# Designing a minibinder for the KH-like domain of Der

The target is the KH-like domain of the GTPase Der from *Brucella suis* biovar 1.

Target sequence: RRISTGRLNRWLEGVIAHQPPPAVSGRRLKVKYMTQVKTRPPGFVVSCSRPDAMPQSYVRYLINGLRETFDMPGVPIRLSLRTSD

Starting binder: MSKEEREFIKFVVEAYVESLMSGESSEDEVFEIVLELVDIFKGRGDVRFARRVFREVLREFRRKLREELRRSGQ

In silico complex, binder last:
Amino acid sequence: RRISTGRLNRWLEGVIAHQPPPAVSGRRLKVKYMTQVKTRPPGFVVSCSRPDAMPQSYVRYLINGLRETFDMPGVPIRLSLRTSD
Amino acid sequence: MSKEEREFIKFVVEAYVESLMSGESSEDEVFEIVLELVDIFKGRGDVRFARRVFREVLREFRRKLREELRRSGQ
């Protein structure tokens, strides 16, 4: 079943506060909000500045956090980054 | 309408038109999600804005659905 949008974004806020996205090319990467768009397999979309610049390590960090927080061990997760700028 | 509102609408439309096309989400489910996203974006409930966002999602969904039906009728 779908994770509630409120729970996702409260979790995201905490993750960003703990480990903010890095600066790339002298400019800060910002992550705004997210939503779950698929359930089989779980698929998420995250609004951010400059998706193409986001390090794979940070994307992996978000995916691992989703697995841990929402109890999805071994579940394939798709996470897409999109700009709204 | 503000620049931030236009950006939010674009994000939601791009996120959910495909979900509607594939049948992953129903229109009712998308409206409920849009209400939640607007609460997060605005920091408060705003049903009027949520209905506007939802209308934009449906407009694009119906446009793409009509386009797909035209292709499959060829």

All structures and effects of sequence changes here come from computational prediction, not measurement.

## 1. S25F, I33Q and I40V

Is predicted binding impaired by S25F, I33Q and I40V? Not at all; it's enhanced. In the binder's loop, serine 25 only grazes target V37, whereas phenylalanine rests against R2, V37 and T39. On binder helix 2, position 33 still meets target R2, while position 40 keeps N9 but loses T5. The ring may help, though this candidate cannot separate the replacements. All three enter the working design.

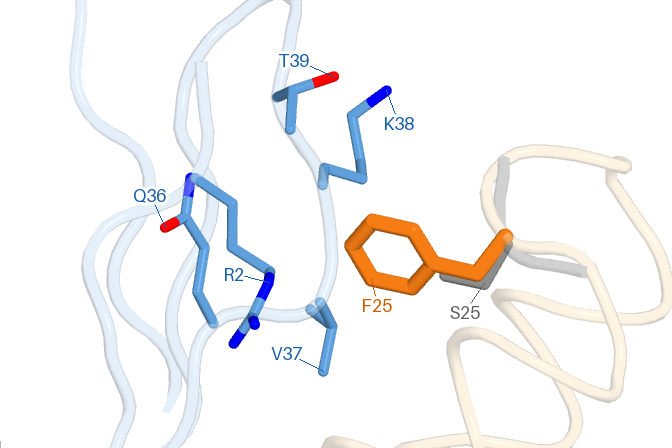
S25F near target R2, V37 and T39, with the old side chain gray, the new one orange and target residues blue. Each close-up shows one of several predicted models, with close polar atoms joined by dashes; a bond that most other predictions lack is treated as absent in the text.

## 2. F25V

Does F25V make the modelled binder stickier? No, less sticky. Valine hardly reaches target V37 and gives up R2 and T39, while binder E24 loses its hydrogen bonds to T39. Both side chains are hydrophobic, so reach probably matters. F25 stays.

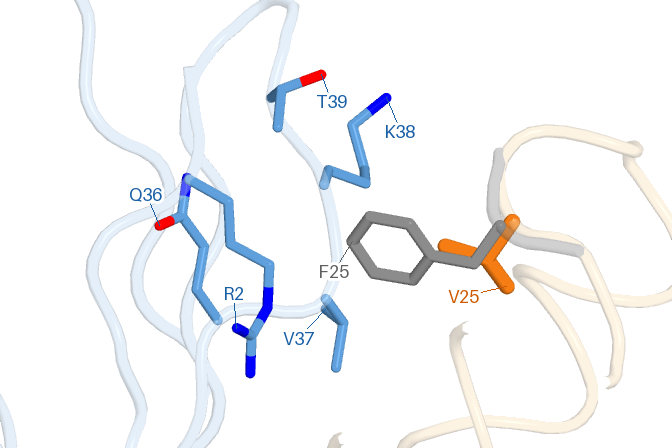
F25V beside target R2, V37 and T39.

## 3. V47R and V57I

Do V47R and V57I tend to improve or spoil predicted binding? They seem to do neither. Both sit on binder helix 3, without lasting target contact before or after, and neither is kept.

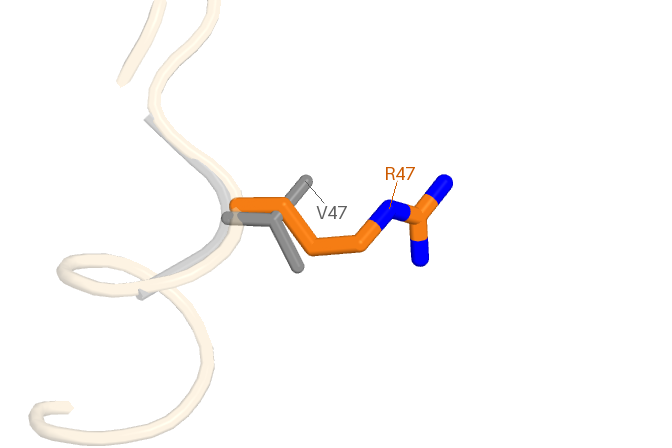
V47R, with no target residue close enough to draw.

## 4. A15S

Is computed binding impaired by A15S? No, it's preserved. On binder helix 1, alanine only brushes target T35, V37 and V45. Serine does likewise, also grazing R82, so its hydroxyl apparently adds little. Alanine remains.

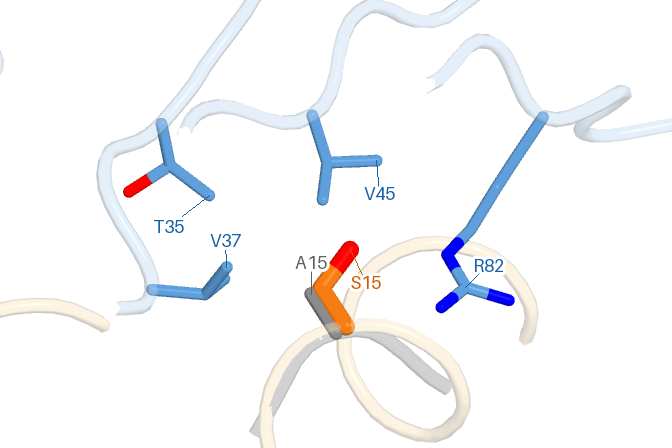
A15S near target T35, V37, V45 and R82.

## 5. S19F

Does S19F make the binder stickier in the prediction? No, far less sticky. This helix 1 serine hydrogen-bonds to the backbone of target V37. Phenylalanine instead presses against Q36 and V37, and binder E24 and F25 lose contacts, suggesting that its bulk disturbs the nearby loop. We keep serine.

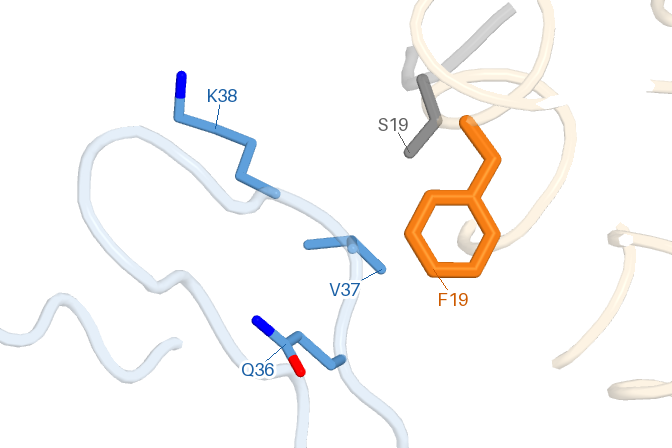
S19F beside target Q36, V37 and K38.

## 6. V40Y

Would you expect V40Y to improve or spoil binding? It is predicted to spoil it slightly. Valine lies against target N9, whereas tyrosine meets Y33 in a shifted pose, and binder E7 loses its salt bridge to target K32. The ring may not fit the earlier arrangement. Valine stays.

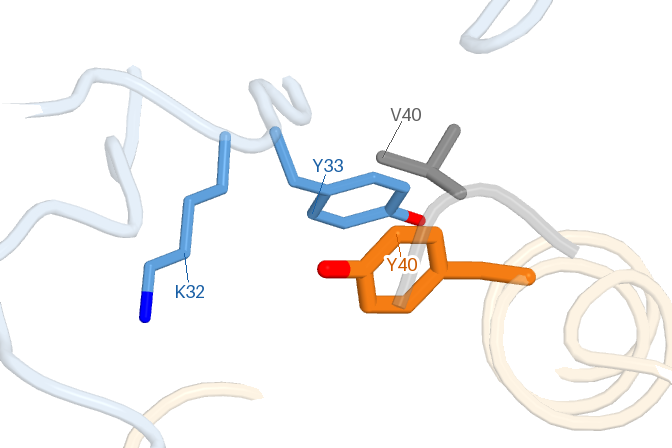
V40Y near target K32 and Y33, with the old binder laid onto the new pose.

## 7. F25S, Q33T and V40T

Is predicted binding impaired by F25S, Q33T and V40T? Yes, severely. Serine 25 trades the ring's packing for a hydrogen bond to target R2. Threonine 33 leaves R2, while threonine 40 retains target N9. Small polar groups may cover the surface around R2 poorly, but no single replacement can be blamed. None is kept.

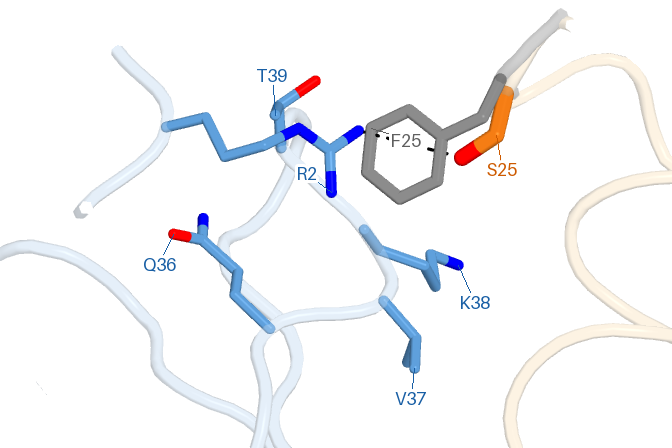
F25S beside target R2, V37 and T39.

## 8. F25T, E27L and Q33I

Do F25T, E27L and Q33I make the modelled binder stickier? No, about equally sticky. Threonine 25 only skims target R2 and V37, position 27 makes no stable contact either way, and isoleucine 33 stays against R2. Perhaps a hydrophobic residue at 33 offsets the missing ring. The working design stands.

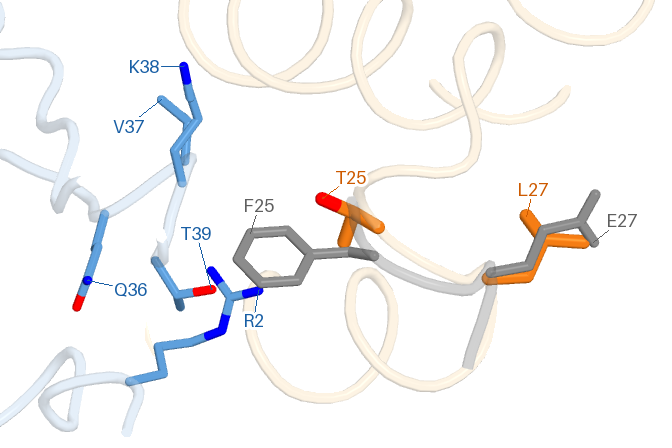
F25T and E27L, with target R2, V37 and T39.

## 9. S19V

Does S19V tend to improve or spoil computed binding? Apparently neither. Valine exchanges the backbone hydrogen bond to target V37 for packing against that residue. The bond thus seems replaceable, and phenylalanine's problem was more likely size. Serine remains.

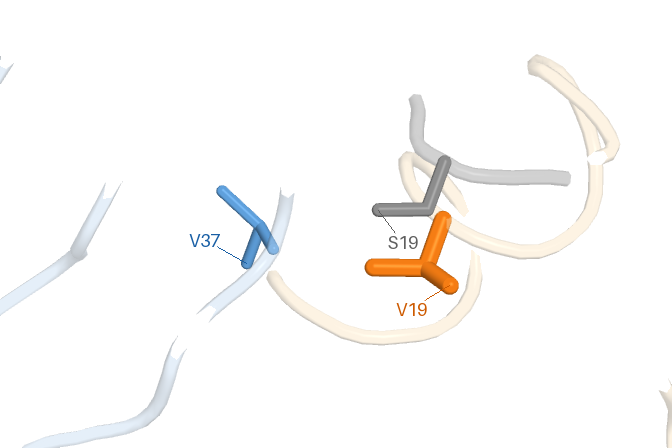
S19V beside target V37.

## 10. F25A and Q33V

Is predicted binding impaired by F25A and Q33V? No, it's slightly enhanced. Alanine 25 loses the ring's contacts, while valine 33, like glutamine, leans on target R2. The binder shifts, and its E4 replaces E7 in the salt bridge with target K32. Valine or the new pose may compensate for the ring. This candidate becomes the working design.

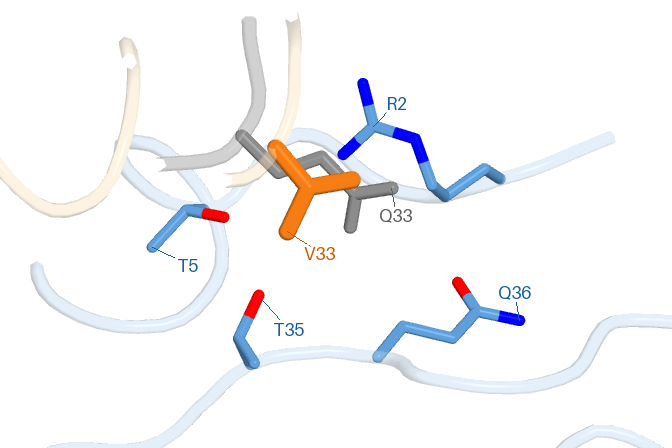
Q33V near target R2, T5, T35 and Q36.

## 11. F49Y

Does F49Y make the binder stickier in the prediction? No, less sticky. Neither ring, on binder helix 3, holds a target contact. Several helix 1 contacts disappear, but nothing at position 49 explains why. We keep phenylalanine.

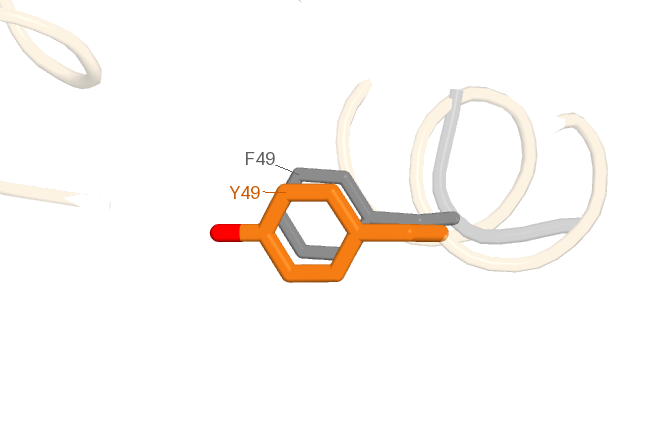
F49Y, with no target residue near enough to show.

## 12. E4H, A15I and L37I

Would E4H, A15I and L37I improve or spoil predicted binding? They spoil it badly. Histidine 4 lacks glutamate's negative charge, losing the salt bridge to target K32 and meeting D85 instead. Isoleucine 15 reaches target K38 as well as V37, while isoleucine 37 keeps T35 but loses T5. Any of these could contribute, and all are dropped.

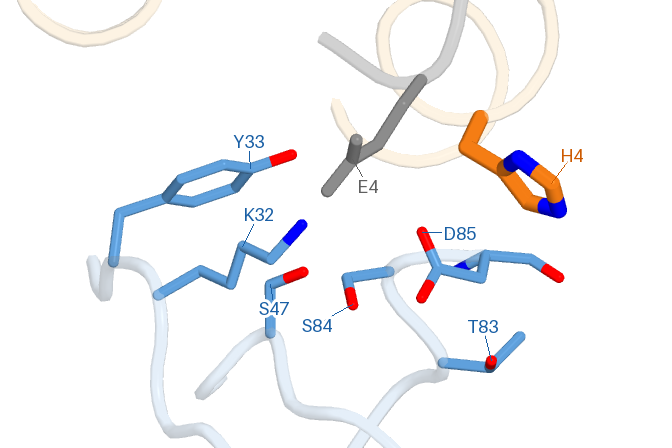
E4H near target K32, Y33, S84 and D85.

## 13. A25F

Is computed binding impaired by A25F? Not at all; it's enhanced. Where alanine has no lasting contact, phenylalanine lies against target R2, V37 and K38. The pose shifts, restoring binder E7's salt bridge with target K32. This new working design differs from candidate 1 only by Q33V, so valine appears to suit that position better than glutamine, perhaps by matching the nonpolar stem of target R2.

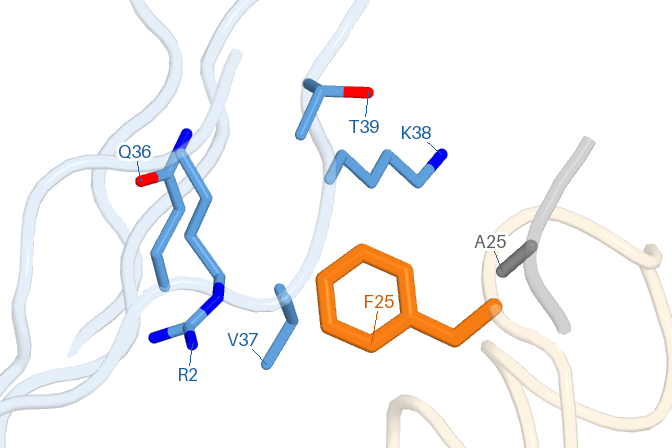
A25F beside target R2, V37 and K38.

## 14. K10H and L37Y

Do K10H and L37Y make the modelled binder stickier? No, far less sticky. Beforehand, lysine 10 only grazes target S84 and D85, while leucine 37 nestles against T5 and T35. Tyrosine might crowd that spot, but this candidate cannot be placed reliably, so the cause is uncertain. Neither is kept.

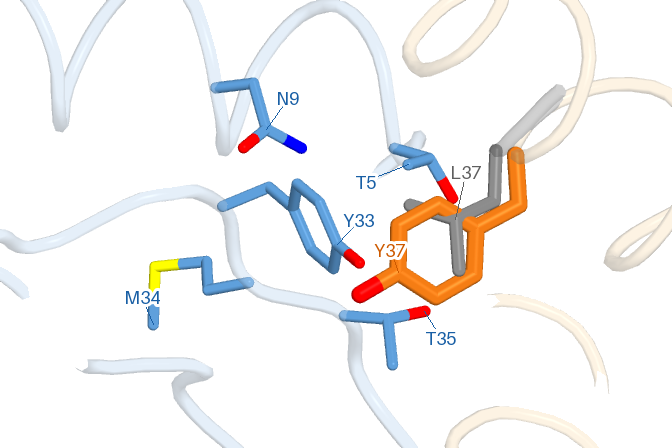
L37Y with target T5, N9 and T35.

## 15. F8I and F25L

Do F8I and F25L tend to improve or spoil predicted binding? They spoil it greatly. They remove rings that rest on target Y33 and on R2, V37 and K38, respectively. Smaller, branched side chains may be poor substitutes, though the new pose is too uncertain to show contacts. Both rings stay.

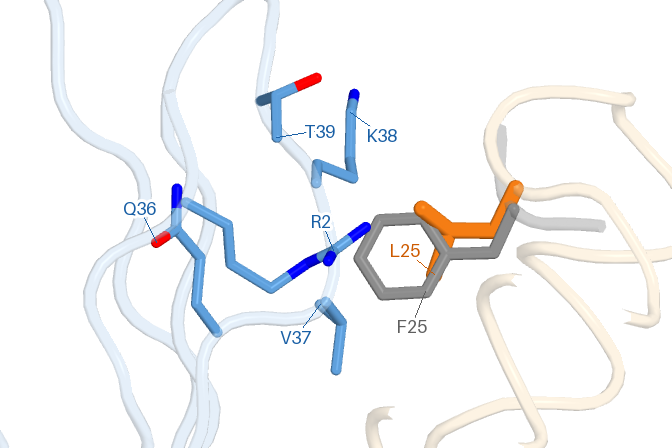
F25L with target R2, V37 and K38.

## 16. F11N and S19N

Is predicted binding impaired by F11N and S19N? Yes, heavily. Binder F11 spans target Y33, T35, V45, V46, S47 and R82; asparagine keeps only R82 and hydrogen-bonds to the T83 backbone. In the shifted pose, position 19 bonds to target R78 instead of V37. Lost hydrophobic packing is a plausible cause, though it is not isolated here. Both replacements are discarded.

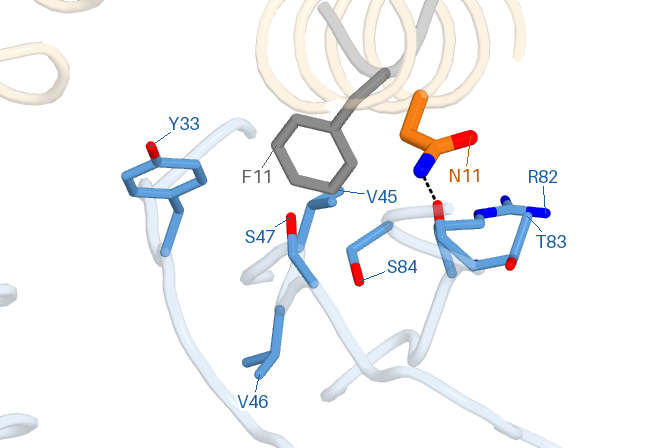
F11N near target Y33, V45, R82 and T83.

## What does this target want?

Candidate 13 is the best overall, carrying S25F, I33V and I40V, and is predicted to bind far better than the starting design.

Final binder: MSKEEREFIKFVVEAYVESLMSGEFSEDEVFEVVLELVDVFKGRGDVRFARRVFREVLREFRRKLREELRRSGQ

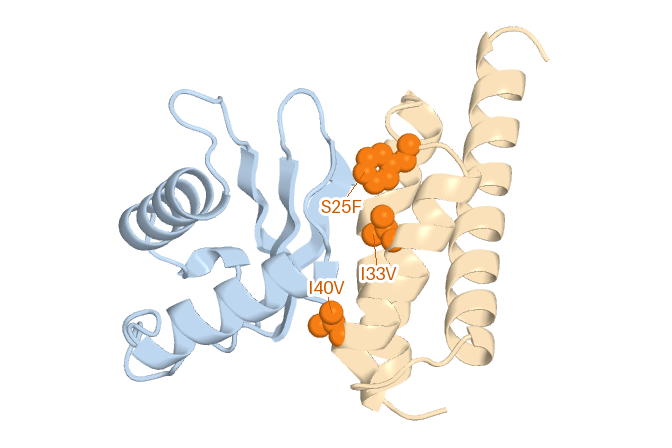
The final complex, with the target pale blue, the binder pale orange and side chains that differ from the start as orange spheres.

The predictions favor aromatic rings along the target's strands and adjoining loops. Binder F25, against target R2, V37 and K38, has the most direct support. Binder F8 and F11 cover the area around target Y33, and the untested binder Y16 hydrogen-bonds to target T35 and Q36.

On binder helix 2, they favor modest hydrophobic side chains: V33 against target R2, L37 against T5 and T35, and V40 against T5 and N9. Acidic residues complete the modelled interface, with binder E7 pairing with target K32, and binder E32 and E36 with target R2. Binder position 19 accepts a compact serine or valine.

The predictions argue against shrinking binder F25 on its own, placing phenylalanine at 19 or tyrosine at 49, and, more mildly, tyrosine at 40. Removing the rings at 8 or 11, or replacing L37, also looks risky, though that evidence comes only from combined replacements.